# Side-chain swaps in a nanobody against ribosomal protein uL24

Target, large ribosomal subunit protein uL24 from Methanobrevibacter: MSKQPRKQRKALYNAPAHTRGKHLNVTLSKELRADIGKRSLPIRSGDTVRVLRGDFDGHEGKVIDVNYSSYKVTIEEVTLAKPDGTTTFLPVDPSNLMIIDADLDDDRRIKNKGDS

Starting nanobody (VHH): QVQLQESGGGLVQPGGSLRLSCAASGRTLEYYRMGWFRQAPGKGREFVASINWSGIITDYTDSVKGRFTISRDNAKNTMYLQMNNLKPEDTATYYCARYVRFNAPNPVEGYAHWGQGTQVTVSS

In silico complex, binder last:
Amino acid sequence: MSKQPRKQRKALYNAPAHTRGKHLNVTLSKELRADIGKRSLPIRSGDTVRVLRGDFDGHEGKVIDVNYSSYKVTIEEVTLAKPDGTTTFLPVDPSNLMIIDADLDDDRRIKNKGDS
Amino acid sequence: QVQLQESGGGLVQPGGSLRLSCAASGRTLEYYRMGWFRQAPGKGREFVASINWSGIITDYTDSVKGRFTISRDNAKNTMYLQMNNLKPEDTATYYCARYVRFNAPNPVEGYAHWGQGTQVTVSS
Repeated sequence: MSKQPRKQRKALYNAPAHTRGKHLNVTLSKELRADIGKRSLPIRSGDTVRVLRGDFDGHEGKVIDVNYSSYKVTIEEVTLAKPDGTTTFLPVDPSNLMIIDADLDDDRRIKNKGDS
Repeated sequence: QVQLQESGGGLVQPGGSLRLSCAASGRTLEYYRMGWFRQAPGKGREFVASINWSGIITDYTDSVKGRFTISRDNAKNTMYLQMNNLKPEDTATYYCARYVRFNAPNPVEGYAHWGQGTQVTVSS
């Protein structure tokens, strides 16, 4: 028994994760923007991106996971070696990415204004 | 799901004209590049023309340049193909489709949601 009353988990700390889709919008390549009517799309797993900054600048790879709580994206082969010899995916900020290929077969990929 | 329906095909004499329509339902076309393809009996489906979301950027296969004009009316959710100076070699079933993949190895594989087609026959 040890918890101070102020260390009790107040409901404020357990607030539900917010939908932050506009903060996960990623700029489309020039070629994609010529073909479709958007300059950016919400990033999703399976998109192909180019990294624009950092140690992986210029790398192109498929998005593995999108973390809507931390606003980070993990990408194939964008990894960090740990001291114990294992590797882990390096979380990447969406502002450092550009979508170069997206699957548009899903009708809901581009939301229509007025869609319910 | 978007559903595409072609219309406007028919029988025409060489030198004649037809206007094909591709009407979409279920979803809007307004954000997407769209394309026309054709398939003659015993042959594969081949690219004819495409048009980007705004209608400004178009592309045509060489054999139809100067004779065919692709256009779109996003308010009516419809794409068109105006075919002038038709030749017997233009005889085919014409299909419309929505562009869905940017890195496809060939034009046909970059499109989906194909309509059922409309027949164009140019009799000599």

The site on the target comprised a helix carrying E31, L32, A34, D35 and I36, the adjoining G37 and K38, a strand at I100 and D101, and a loop running from A102 to N112. It mixed acidic side chains with hydrophobic ones. The starting nanobody, the first baseline, met the helix with all three CDRs, the strand with CDR3, and the loop with CDR1, CDR3 and its N-terminus.

Numbering is sequential along each chain and follows no antibody scheme. All structures and binding effects were computed, not measured, and may be mistaken.

## V100I and N103R

With V100I and N103R in CDR3, the mutant was a better predicted binder and became the baseline. Isoleucine kept valine's backbone hydrogen bond to target L104 and its packing against L104 and D105. Arginine stayed against target D101, added contact with target I100 and formed a salt bridge with E60, though near the target's positive R50. Neither swap was tested alone.

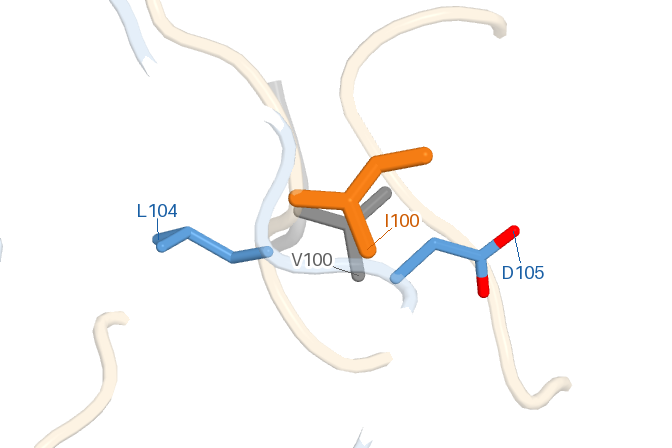
V100I beside target L104 and D105, with the old side chain gray, the new one orange and target residues blue. The close-ups each come from a single predicted structure, whose polar contacts are dashed; the discussion ignores those that don't recur across predictions.

## R101H and R103Y

The CDR3 swaps R101H and R103Y gave a far poorer predicted binder. Histidine hydrogen-bonded to target D101 and the A102 backbone, but gave up salt bridges to D101 and D103. Tyrosine still lay against the target strand, without the bridge to E60. Removing positive charge from this acidic area may have been the cost.

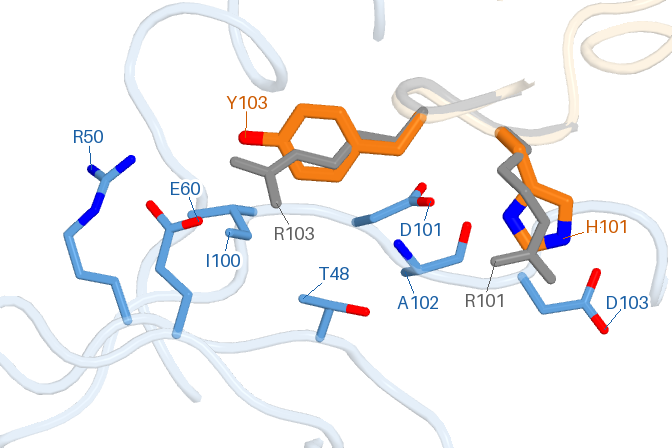
R101H and R103Y near target E60, D101 and D103.

## Y31E and W53H

Y31E in CDR1 with W53H in CDR2 was expected to make a much weaker binder. The backbone pairings with target G37 and D35 survived. However, glutamate no longer rested against target G37 and K38, and histidine lost tryptophan's packing on D35 and hydrogen bond to the I36 backbone. The smaller side chains probably covered the end of the helix less well.

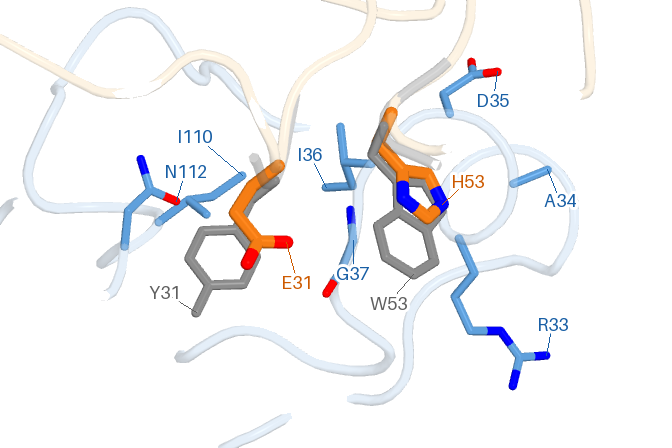
Y31E and W53H near target D35, I36, G37 and I110.

## Y99R and F102Y

Swapping in Y99R and F102Y in CDR3 produced a better predicted binder, which became the baseline. Arginine exchanged tyrosine's packing and hydrogen bond for salt bridges to target E31 and D35. Binder Y102 kept the ring's contacts with target E31 and L32 and added packing and a hydrogen bond at D35. Both swaps plausibly suited the acidic helix. Elsewhere, target D107 lost the binder's N-terminus but gained bonds to binder R27 and Y32.

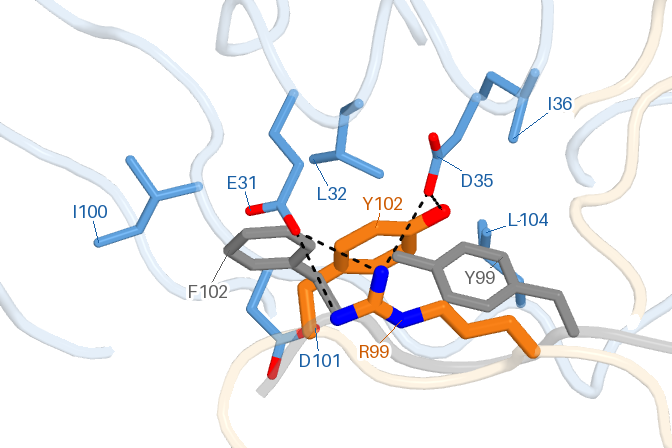
Y99R and F102Y near target E31, L32 and D35.

## R101Y, Y102K and R103L

The CDR3 mutant R101Y, Y102K, R103L was expected to be a far weaker binder. Salt bridges to target D101 and E60 disappeared with the arginines, and lysine did not reproduce tyrosine's contacts with target L32 and D35. The pose also shifted, and binder R99 lost its bridge to target E31, so the damage could not be assigned to one position.

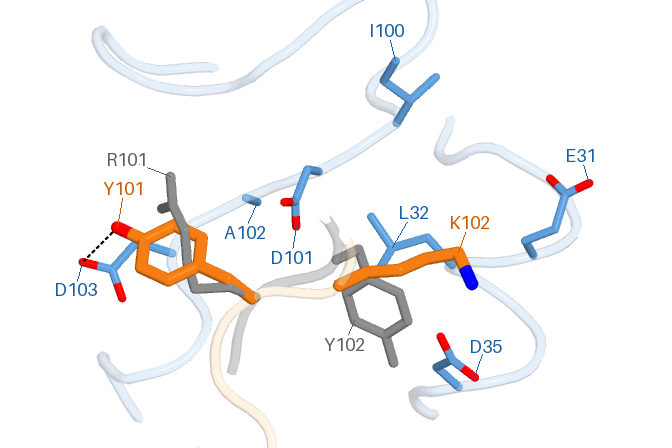
R101Y and Y102K near target E31, D35, D101 and D103.

## R33N, I100L and Y102L

A much poorer predicted binder came from R33N in CDR1 with I100L and Y102L in CDR3. Asparagine replaced the salt bridge to target D35 with a hydrogen bond to its backbone. Binder L100 stopped packing against target L104, and binder L102 lost target L32 and D35. Binder N52 and W53 also lost contacts with D35, suggesting a looser hold on the helix.

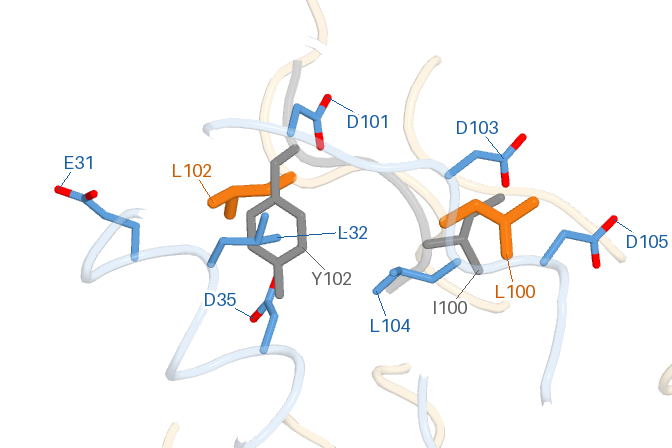
I100L and Y102L near target L32, D35, L104 and D105.

## R27Y and R101N

R27Y in CDR1 and R101N in CDR3 made a far poorer predicted binder. The arginines had formed salt bridges with target D107 and D101, respectively, whereas their replacements only grazed those residues. CDR3 also lost backbone hydrogen bonds to target L104 and D101, so the long, charged side chains may have helped seat it.

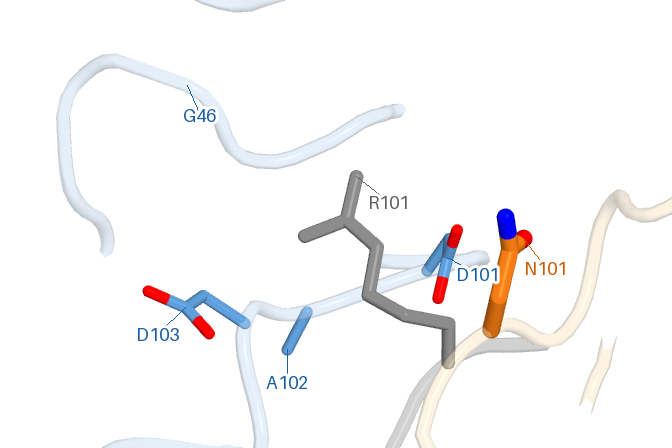
R101N near target D101, A102 and D103.

## T28S and I100V

With T28S in CDR1 and I100V in CDR3, predicted binding was about unchanged, and the baseline was kept. Threonine had only brushed target K111, and serine did likewise at N112. Valine preserved isoleucine's contacts with target L104 and D105, suggesting that either β-branched side chain fitted there.

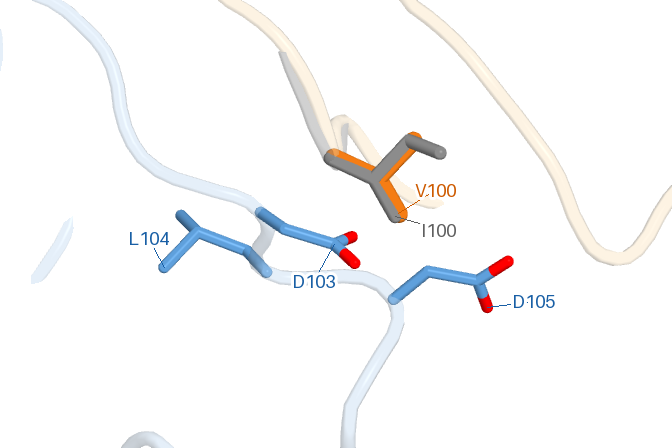
I100V near target D103, L104 and D105.

## R101K and R103W

The CDR3 pair R101K and R103W was expected to give a much weaker binder. Lysine kept the charge but scarcely reached target D101, losing the salt bridge and the packing on A102 and D103. Tryptophan spread over target T48, E60, I100 and D101 with no salt bridge. Charge alone may not have replaced arginine's reach at binder position 101, although that swap was not isolated.

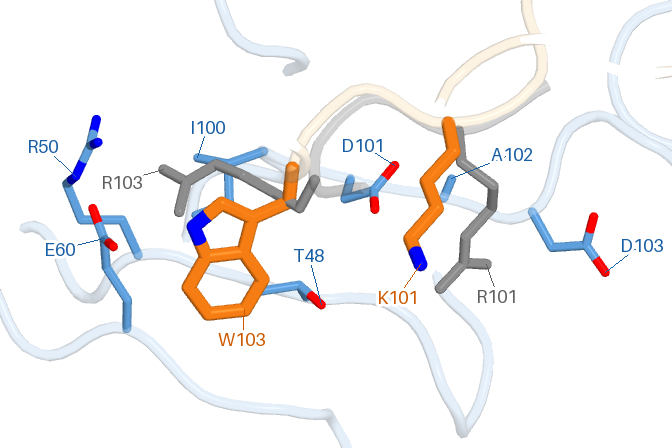
R101K and R103W near target T48, E60, D101 and D103.

## Y32V and R103Y

Combining Y32V in CDR1 with R103Y in CDR3 gave a poorer predicted binder. Valine lost the hydrogen bond to target D107 and the packing on I110, probably for lack of length. Binder Y103 made a hydrogen bond to target E60 in place of the salt bridge, and binder R98 lost its bridge to target D107.

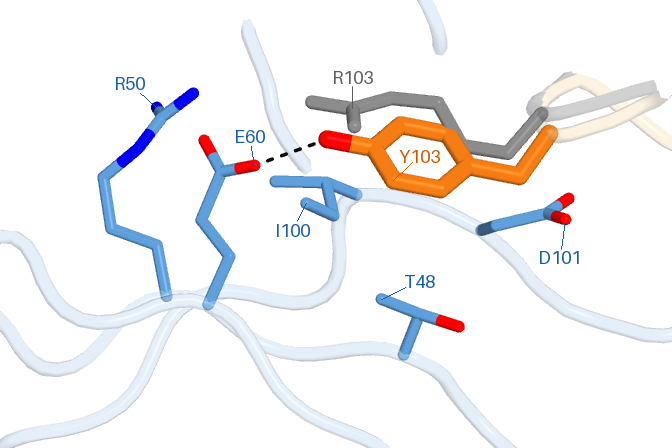
R103Y near target T48, E60, I100 and D101.

## R99V, I100G and Y102D

The mutant carrying R99V, I100G and Y102D in CDR3 was a far poorer predicted binder. Valine touched target L104 instead of bridging to E31 and D35. Glycine kept the backbone bond to target L104 but had no side chain to pack. Aspartate put a negative charge beside target D35, where tyrosine had made a hydrogen bond, and was likely repelled.

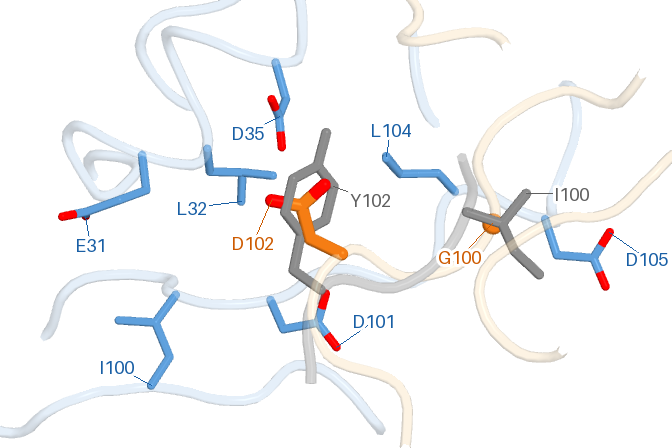
I100G and Y102D near target L32, D35, L104 and D105.

## R27L, R33P and R103Y

A much weaker binder was expected from R27L and R33P in CDR1 with R103Y in CDR3. The swaps removed salt bridges to target D107, D35 and E60, respectively. Leucine hardly met the target, while proline and tyrosine still lay against the helix and strand. That packing apparently could not make up for the lost charge pairs.

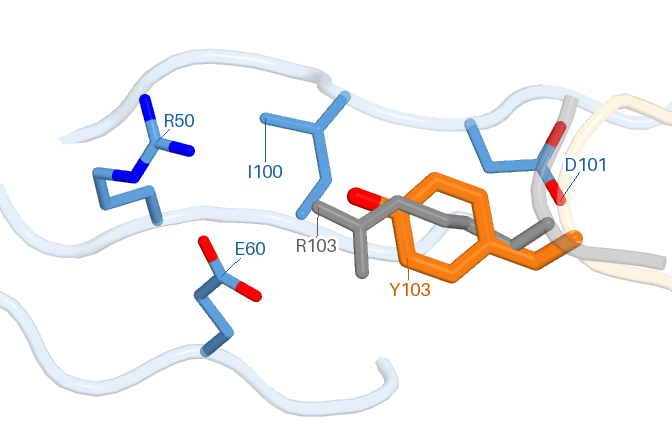
R103Y near target R50, E60, I100 and D101.

## N52Y and W53R

N52Y and W53R in CDR2 yielded a far poorer predicted binder. In the baseline, binder N52 hydrogen-bonded to the target A34 backbone, and W53 covered target D35, I36 and G37. The mutant could not be placed reliably on the target, so no new contacts were available to explain the result.

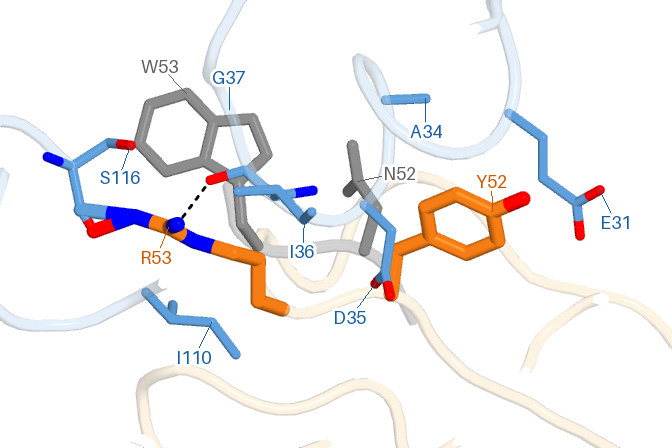
N52Y and W53R with target A34, D35, I36 and G37.

## R99Y and I100W

With R99Y and I100W in CDR3, the nanobody was expected to be a much weaker binder. The old residues had bridged to target E31 and D35 and packed against L104 and D105, but the mutant's binding geometry was uncertain. Earlier designs had accommodated binder Y99, which made tryptophan's bulk the likelier cause.

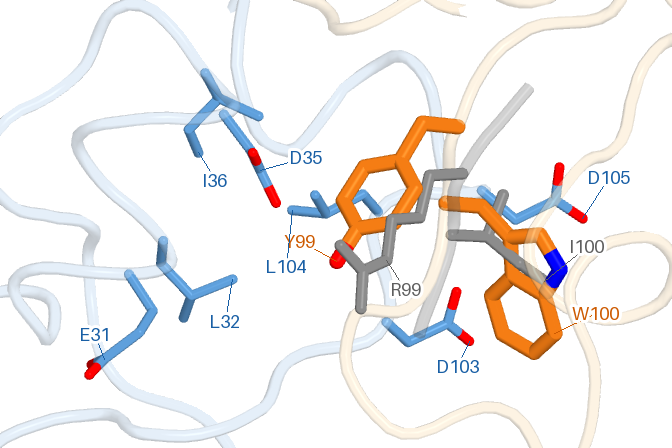
R99Y and I100W with target E31, D35, L104 and D105.

## I100H and R103Y

The CDR3 swaps I100H and R103Y made a much poorer predicted binder. Histidine retained isoleucine's contacts with target L104 and D105, so those did not explain the drop. Tyrosine lost the bridge to target E60. Indirect changes may also have mattered: binder R27 moved its bridge from target D107 to D115, and binder R99 lost its bridge to target E31.

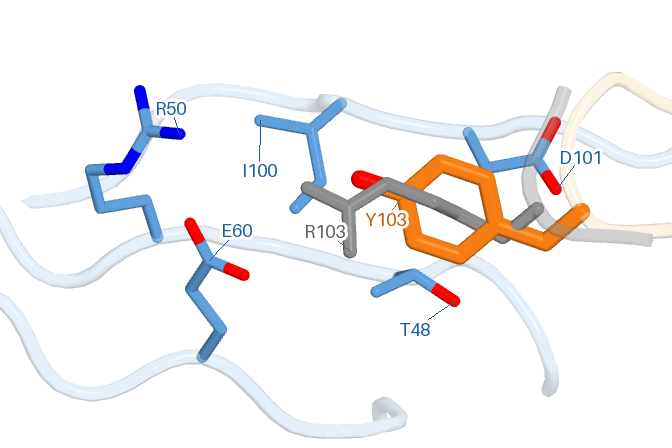
R103Y beside target E60, I100 and D101.

## R27Q and W53D

R27Q in CDR1 with W53D in CDR2 was expected to give a far weaker binder. Glutamine still touched target D107 but could not form a salt bridge. Aspartate kept the backbone pairing with target D35 and traded packing on G37 for a hydrogen bond to its backbone. Both swaps made the binder more negative, probably a poor match for this site.

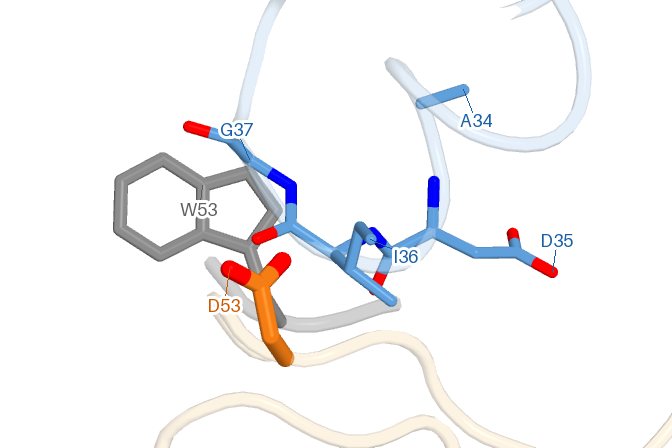
W53D near target A34, D35, I36 and G37.

## R99K and Y102N

A poorer predicted binder resulted from R99K and Y102N in CDR3. Lysine held the salt bridge to target D35 but not the one to E31. Asparagine touched target L32 and D101 but lost tyrosine's contacts with E31 and D35. Arginine's broad charged group and the aromatic ring seemed better able to span the helix face.

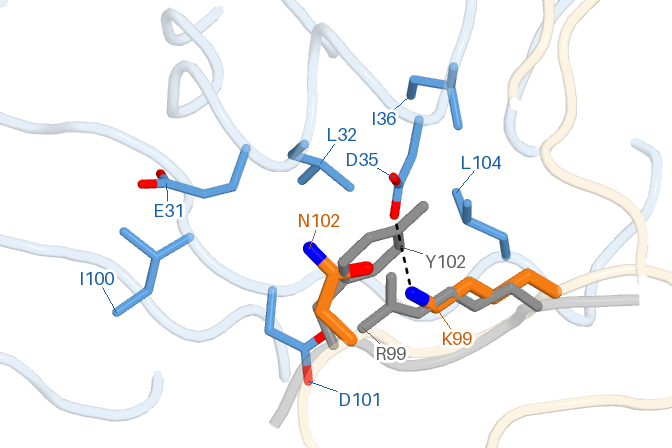
R99K and Y102N near target E31, L32, D35 and D101.

## Y31H, R98P and R103N

Y31H in CDR1 with R98P and R103N in CDR3 was expected to make a stronger binder, and this mutant became the baseline. Histidine kept the packing on target K38 and I110 and added a hydrogen bond to the I36 backbone. Proline gave up the salt bridge to target D107 and made no lasting contact, while binder R27 gained a hydrogen bond to the target L104 backbone.

Asparagine retained only packing on target D101, losing the E60 bridge but also the closeness to positive R50. Relief of that repulsion, the new hydrogen bonds or a stiffer CDR3 could have helped, but the contacts did not settle which.

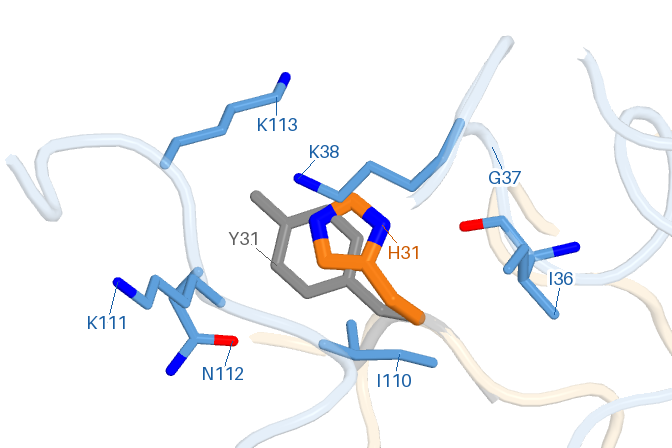
Y31H near target I36, G37, K38 and I110.

## The resulting design

This baseline was the best design overall and a far better predicted binder than the start, with a confidently modelled interface. It carried Y31H, R98P, Y99R, V100I and F102Y, and position 103 had returned to asparagine.

Final sequence: QVQLQESGGGLVQPGGSLRLSCAASGRTLEHYRMGWFRQAPGKGREFVASINWSGIITDYTDSVKGRFTISRDNAKNTMYLQMNNLKPEDTATYYCAPRIRYNAPNPVEGYAHWGQGTQVTVSS

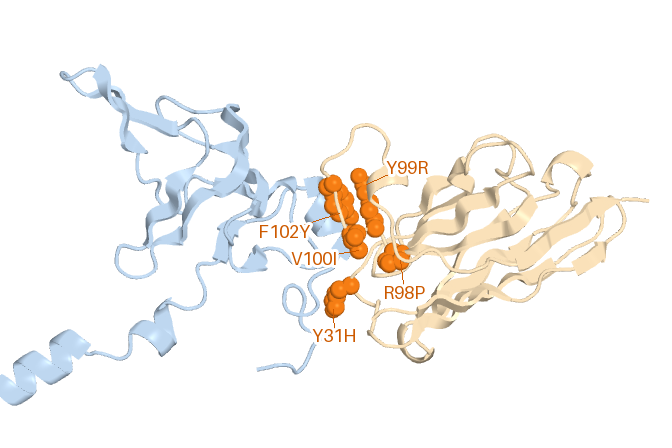
The whole final complex, with the target pale blue, the binder pale orange and side chains that differ from the start as orange spheres.

## What the target wants from a binder

The predictions favored arginines placed against the target's acids. In the final design, binder R33 paired with target D35, R99 with E31 and R101 with D101. Binder R27 paired with target D105 while lying against D107. Lysine reproduced arginine's contacts incompletely at binder positions 99 and 101. Not every salt bridge was needed, since the best design did without R98 and R103.

Around the target helix and nearby loops, the predictions favored rings: binder W53 over target D35 to G37, Y102 against E31, L32 and D35, and H31 and Y32 by I110. Binder N52 supplied a hydrogen bond to the helix backbone. Binder position 100 suited isoleucine or valine, packing against target L104 and D105 while its backbone paired with L104.

The predictions disfavored acidic residues at binder positions 31, 53 and 102, loss of the ring at 32, 53 or 102, glycine or tryptophan at 100, aromatics at 103, and removal of the arginines at 27, 33, 99 and 101. Every mutant combined swaps, so these preferences for single positions remain inferences.